Side-chain chemistry of a minibinder for an SH3b domain-containing protein

How does a helical binder grip a surface made largely of loops, where acidic side chains and backbone groups lie among hydrophobic patches? Covering a greasy patch is usually favorable, but a polar group taken out of water needs a new partner. That is the problem posed by our site, on an SH3b domain-containing protein from Spirochaetales.

The target sequence, which may be one domain of the protein: MKHYLLLLILLSQIFCFAQAEEAILNDNTGISVQSSFRIMGVIDLRTEKDYSSEVKFRTLNHEGGMKVSVLEVLKKDSYQGQKGIWLYVLLTSPIWVDNGDWIEKYRKFLIFLPDDMPIFDFEE

We begin with a 93-residue minibinder that meets the site with three helices: QASNLLARNYEVIAPHLPPEERELLERLYEVDSRRYRELHADYVAMRRRGLGMSEEQKARFRESYSRLFRVYRMVAGGASPEEIRRELERLLA

Co-folded model of the target and the binder:
């Protein structure tokens, strides 16, 4: 009985995600929890799950891109004049950042993925 | 905004180079940024049509922005200005 209320709450959140997912599907079809892909561009990494938190690392472009697995699909938004989506992700390949460091995989980050950012090797 | 995707790689290299090598780096940055913008426009158009990139298109994409990263790796690894100049000249040939 209580599970029907939780299901309805979940379904309403899925509907809100479907509104945001519709916009994403127009530009980044199929991104959901557990989606995996390589981001072929630079990304600002935040260690706190807070949209206004400081950028902790700024990645560099390299041929392997930034491989991630999606932990949470958060919201559609605009950031630095670009439309896109906020994601909470698990880093699944190491990456270089602009301070000379190399970030090991399996760390978690809040990122903004622009709608037109190239992604390769997408897996559901 | 998409045109700025290579700027980070350029910005972390350029301050560490002498003027002659920096001039070569700027030329490489201009060439690769122009190619990247073209490939990026192709990517957006293909995605709008529900199409994926071929392996050849992916390779061209990786090449267009990975060359600056390779130069960054040389600089971070302590390569001499002469070694960097030779690589930049090779890439620009």
């Amino acid at each position: 009985m209580k599970h029907y209320l939780l299901l309805l709450i979940l379904l309403s959140q899925i509907f809100c995600f479907a509104q945001a997912e519709e916009a994403i599907l127009n530009d980044n079809t199929g991104i959901s929890v557990q989606s995996s892909f390589r981001i072929m561009g630079v990304i600002d990494l935040r260690t706190e799950k807070d949209y206004s938190s400081e950028v902790k690392f700024r990645t560099l472009n390299h041929e392997g891109g930034m491989k991630v697995s999606v932990l949470e699909v958060l919201k559609k938004d605009s950031y630095q004049g670009q439309k896109g989506i906020w994601l909470y992700v698990l880093l699944t390949s190491p990456i270089w950042v602009d301070n000379g460091d190399w970030i090991e995989k399996y760390r978690k980050f809040l990122i903004f993925l622009p709608d037109d950012m190239p992604i390769f090797d997408f897996e559901e | 905004q998409a045109s700025n995707l290579l700027a980070r790689n350029y910005e972390v290299i350029a301050p560490h180079l002498p003027p002659e090598e920096r001039e070569l780096l700027e030329r490489l940055y201009e060439v690769d940024s122009r190619r990247y913008r073209e490939l990026h426009a192709d990517y957006v158009a293909m995605r709008r049509r529900g199409l994926g990139m071929s392996e050849e298109q992916k390779a061209r994409f990786r090449e267009s922005y990975s060359r600056l990263f390779r130069v960054y790796r040389m600089v971070a690894g302590g390569a001499s200005p002469e070694e960097i100049r030779r690589e930049l000249e090779r890439l620009l040939a």

Every structure and outcome here is a computed prediction, and nothing rests on a binding measurement.

1. Against the starting design, V12E is predicted to make a far poorer binder. On helix 1, V12 rests against target L60 and D98, whereas the glutamate variant cannot be placed reliably on the target. A likely reason is that a carboxylate suits neither neighbor, offering little to the leucine and repelling the aspartate. We keep valine.

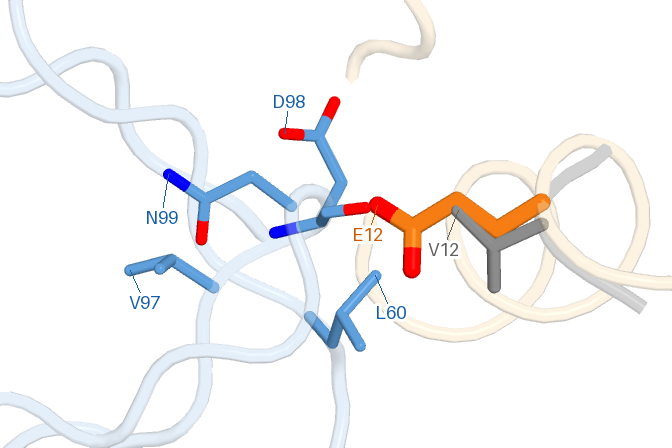
V12E laid onto the earlier design's pose, with the old side chain gray, the new one orange, and target L60, V97, D98 and N99 blue. Dashes in these pictures mark polar contacts in a single prediction; the discussion ignores those that don't recur across predictions.

2. Introduced into helix 3, R73L gives a predicted affinity that is severely compromised. R73 lies against target W96, and with leucine no dependable binding arrangement emerges. Leucine might seem a natural partner for tryptophan, but arginine reaches farther and can offer a positive charge to the aromatic ring, and either property may matter here. Arginine stays.

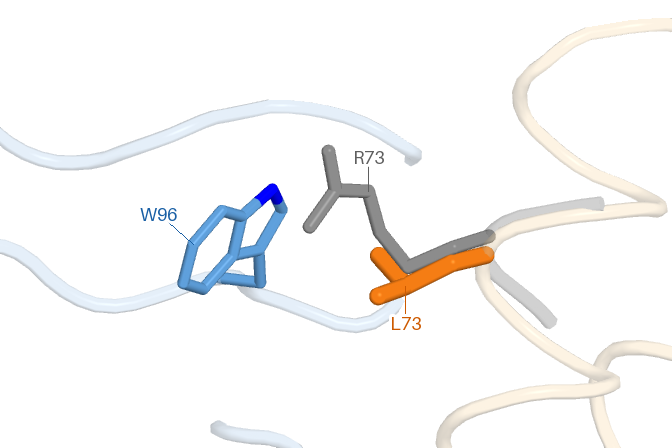
R73L beside target W96, overlaid on the earlier design's pose.

3. We try F69Y, and modelled binding drops sharply. F69, also on helix 3, nestles against target N61, H62 and W96. Tyrosine adds only a hydroxyl, yet the binder's placement becomes uncertain. Perhaps this niche has no room for the extra oxygen, or no hydrogen-bond partner for it. We keep phenylalanine.

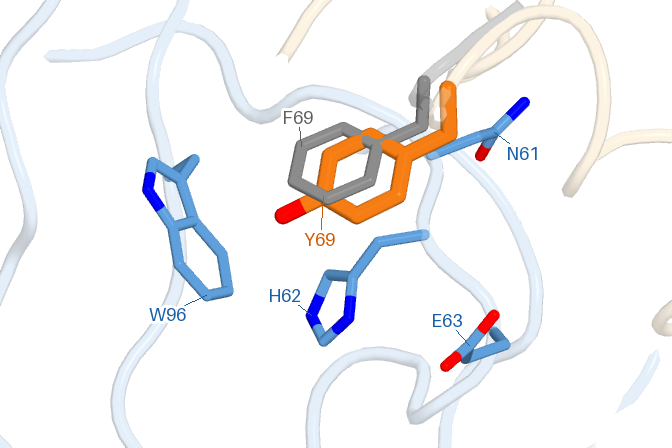
F69Y on the earlier design's pose, with target N61, H62, E63 and W96.

4. R47A greatly weakens predicted binding. From helix 2, R47 hydrogen-bonds to target N28 and the backbone of D115, and leans on D116. The alanine variant has no trustworthy bound structure, plausibly because a methyl group can neither span that distance nor donate a hydrogen bond. We set it aside.

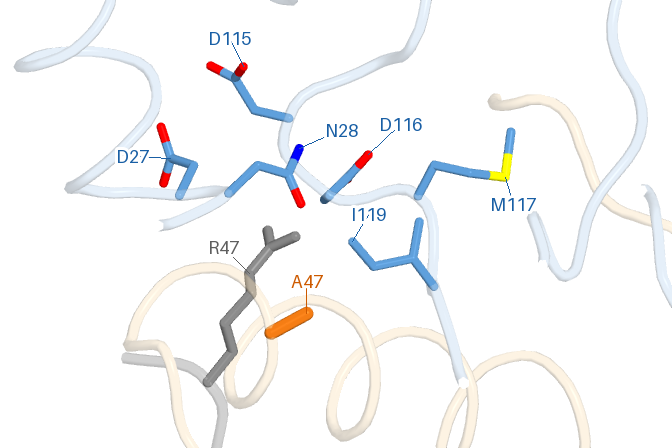
R47A on the earlier design's pose, near target N28, D115, D116 and M117.

5. As for R47S, the binder is expected to end up binding far worse, again without a settled position on the target. Serine can form hydrogen bonds, but is probably too short to replace arginine's links to target N28 and D115. Together with alanine, it suggests that this position needs reach, positive charge or both. R47 remains.

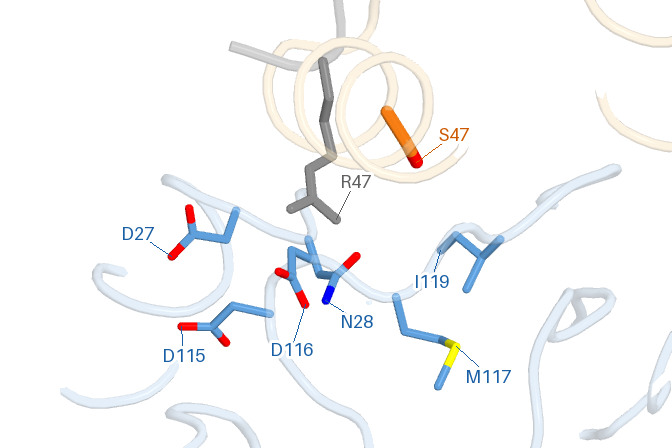
R47S on the earlier design's pose, near target N28, D115, D116 and M117.

6. Against the starting design, still the best design so far, R8T is predicted to leave a much poorer binder. R8, on helix 1, forms a salt bridge with target D44, hydrogen-bonds to the backbone of I43 and T59, and touches V42 and the similarly charged R58. Threonine retains only the V42 contact. Binder L5 also loses its backbone hydrogen bond to target N61, and binder V12 leaves target L60, suggesting that the arginine helps seat the helix. We keep R8.

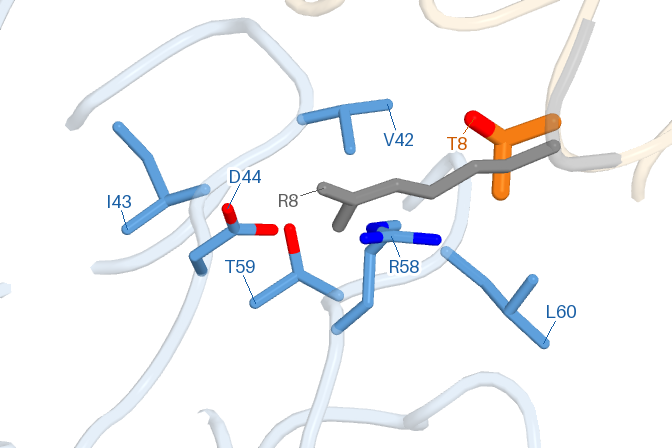
R8T among target V42, I43, D44, R58, T59 and L60.

7. Introduced into helix 3, Y65N gives an improved computed affinity. Tyrosine lies against target M40, N61 and H62 and hydrogen-bonds to the H62 backbone. Asparagine gives up that bond and the M40 contact, but stays against N61 and H62 and gains a hydrogen bond to N61. Although binder F69 loses touch with target N61, a compact amide appears to fit this polar loop better. We carry Y65N forward.

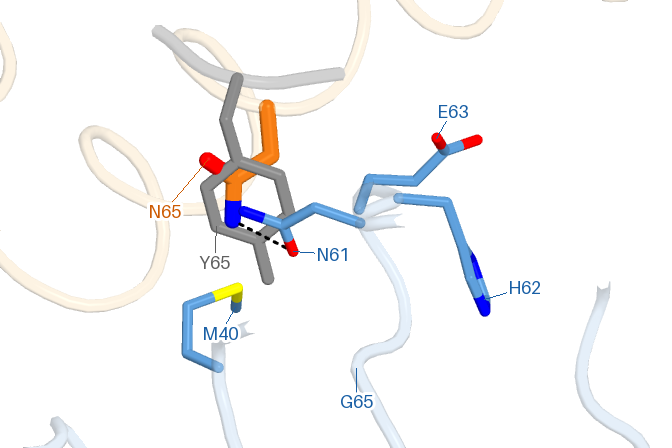
Y65N with target M40, N61, H62 and E63.

8. We try L5P, and modelled binding holds about steady. On helix 1, leucine touches target G41 and M117, while its backbone hydrogen-bonds to N61. Proline simply sits against G41 and N61. Meanwhile, binder R8 trades its bonds to target I43, D44 and T59 for a salt bridge with D98. The gains and losses may cancel, and the best design so far is unchanged.

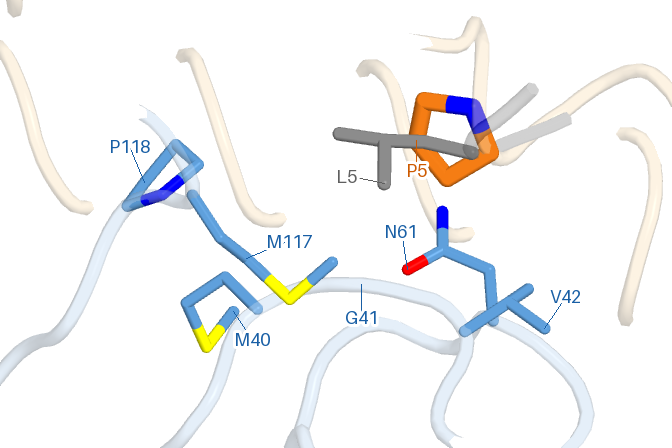
L5P with target G41, V42, N61 and M117.

9. R8N weakens predicted binding. Asparagine preserves the contact with target V42 and the hydrogen bond to the T59 backbone, but gives up the D44 salt bridge, the I43 bond and the packing against R58 and L60. Binder L5 also parts from target M117. A short, neutral amide seems to do only part of arginine's job, so we retain R8.

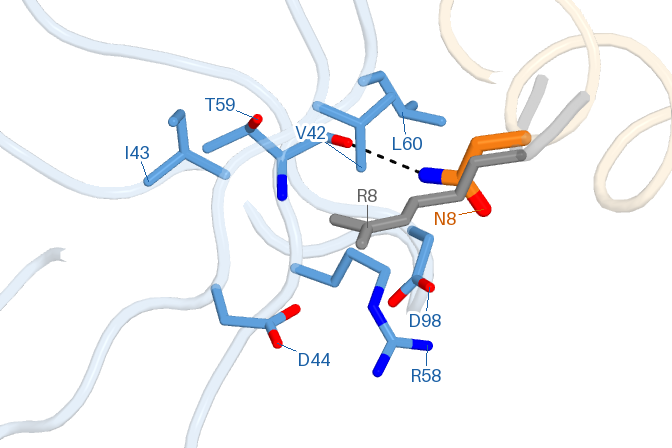
R8N among target V42, I43, D44, R58, T59 and L60.

10. As for M53A, the binder ends up binding better in the prediction. This binder loop residue touches target F120 whether it is methionine or alanine, so the contacts do not explain the gain. Possibly alanine makes the contact without the cost of immobilizing a flexible side chain. M53A joins Y65N in the best design so far.

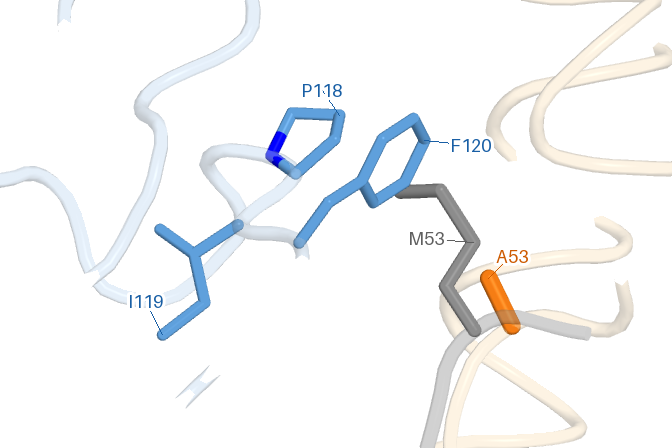
M53A beside target P118, I119 and F120.

11. Against that updated design, N65L is predicted to make a poorer binder. Leucine still touches target N61 and H62 and recovers M40, but its side chain cannot hydrogen-bond to N61. Elsewhere, binder L5 gains a backbone bond to target N61, and binder N9 and Y43 meet target L60 and F120, respectively. The amide's hydrogen bond appears to be worth more than these additions, and N65 stays.

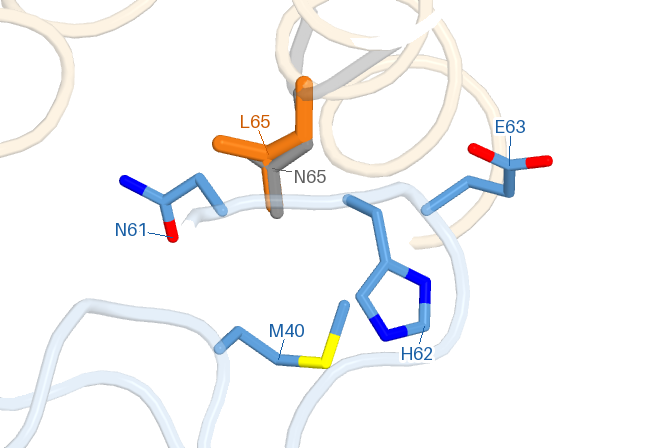
N65L with target M40, N61, H62 and E63.

12. Introduced now alongside Y65N and M53A, R8T gives a predicted affinity that is compromised. Again threonine holds only target V42, without arginine's salt bridge or backbone bonds. Binder L5 gains a backbone bond to target N61 and binder F69 reaches target L60, while binder R47 loses a bond to the backbone of target M117. The penalty is milder than before, but we keep arginine.

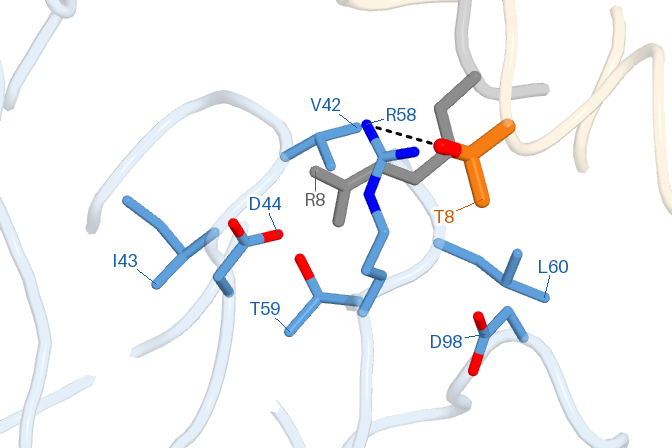
R8T among target V42, I43, D44, R58, T59 and D98.

13. We try F61D, and computed binding falls steeply. F61, on helix 3, covers target P118 and F120, and the aspartate variant yields no credible placement. A small, charged group is presumably costly to bury against those nonpolar rings and replaces little of the lost packing. Phenylalanine stays.

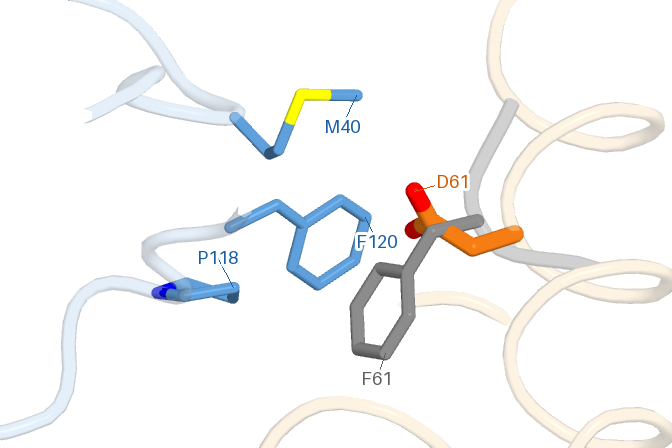
F61D on the earlier design's pose, with target M40, P118 and F120.

14. R8Q is predicted to weaken binding greatly. Glutamine touches target V42 and L60 and hydrogen-bonds to D98, but lacks arginine's links to D44, I43 and T59. Binder R47 also loses its bond to the backbone of target M117. A long polar side chain is apparently no substitute for the charged guanidinium group, so R8 remains.

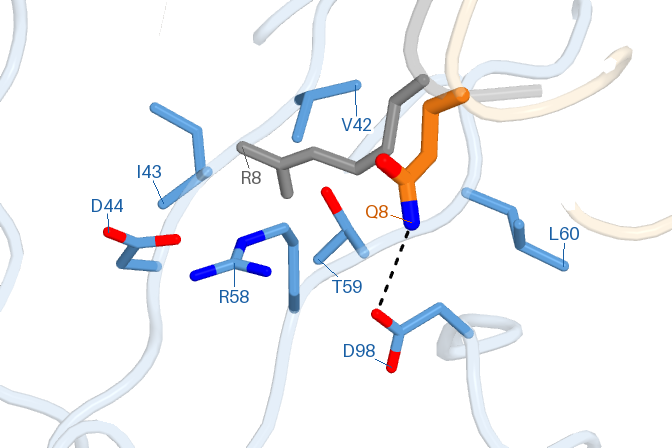
R8Q among target V42, I43, D44, T59, L60 and D98.

15. As for H40N, the binder is expected to end up binding worse. From helix 2, either residue hydrogen-bonds to the backbone of target D116 and touches P118, but only histidine also packs against D116. New contacts from binder L6, Y36 and V44 to target N61, M40 and D116, respectively, do not make up the difference. The ring probably contributes shape as well as a hydrogen bond, and we keep it.

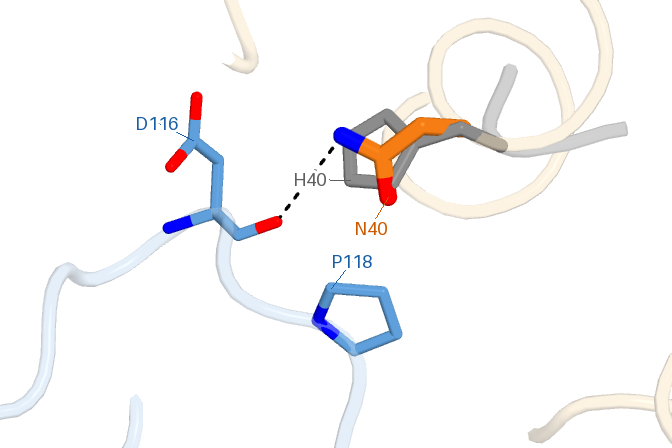
H40N beside target D116 and P118.

16. Against the best design so far, which now includes M53A, L5P is predicted to make a better binder. Leucine touches target G41 and M117, whereas proline fits against G41, V42 and N61. Proline is often tolerated near the start of a helix. Unlike in variant 8, leucine has no backbone bond to target N61 to lose, and binder R8 keeps its partners, which may explain the different outcome. We carry L5P forward.

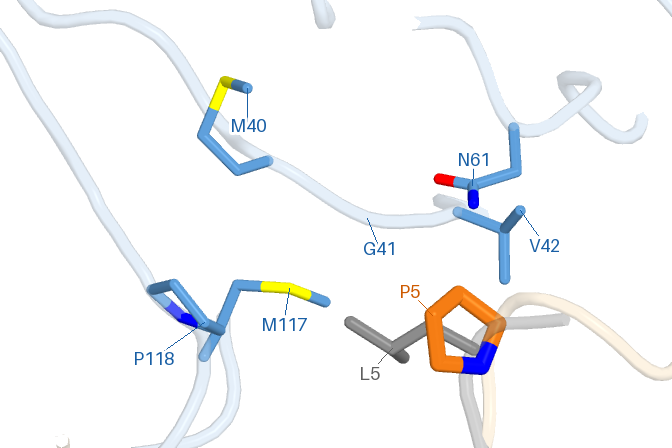
L5P beside target G41, V42, N61 and M117.

17. Introduced into the binder's loop, S54F gives a predicted affinity that is essentially conserved. Serine has no lasting target contact, while phenylalanine reaches target F120. Binder Y43 also gains packing and a backbone hydrogen bond with target M117, but binder E55 comes close to target D121. Repulsion between those acids may offset the gains, and we keep serine.

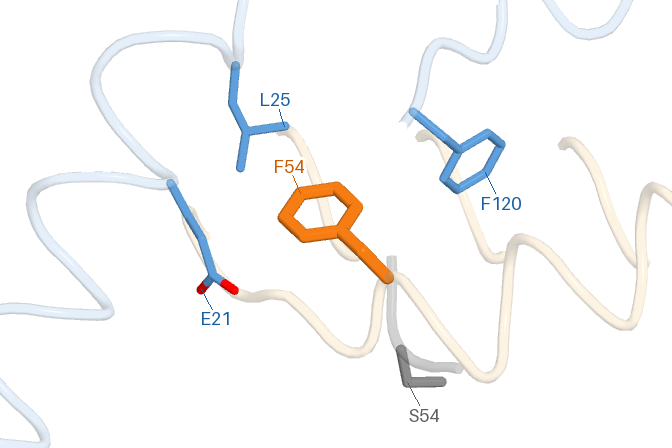
S54F with target E21, L25 and F120.

The best design overall is variant 16, which combines L5P, M53A and Y65N. It is predicted to bind far better than the starting design, with a confidently modelled interface.

Its sequence is: QASNPLARNYEVIAPHLPPEERELLERLYEVDSRRYRELHADYVAMRRRGLGASEEQKARFRESNSRLFRVYRMVAGGASPEEIRRELERLLA

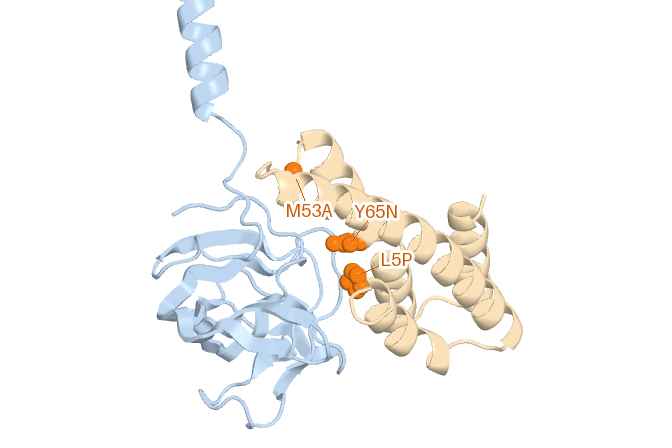
The final complex, with the target pale blue, the binder pale orange, and side chains that differ from the start as orange spheres.

So what does this target want? The predictions favor arginines that reach its polar groups. Binder R8 pairs with target D44 and the backbone of I43 and T59, while binder R47, in the final design, bonds to target N28 and the backbone of L25 and M117. They also favor well-fitted packing, with binder F61 on target P118 and F120, binder F69 and R73 on target W96, binder H40 on target D116 and P118, and an uncharged valine at binder position 12.

Smaller residues are favored at other binder positions: asparagine at 65 to hydrogen-bond with target N61, alanine at 53 and, with those in place, proline at 5. The predictions argue against acids at binder positions 12 and 61, a hydroxyl on F69, asparagine at 40, leucine at 65, and shorter, neutral replacements for R8, R47 or R73. Across these variants, matching each side chain to its neighbors appears to matter more for predicted binding than adding contacts.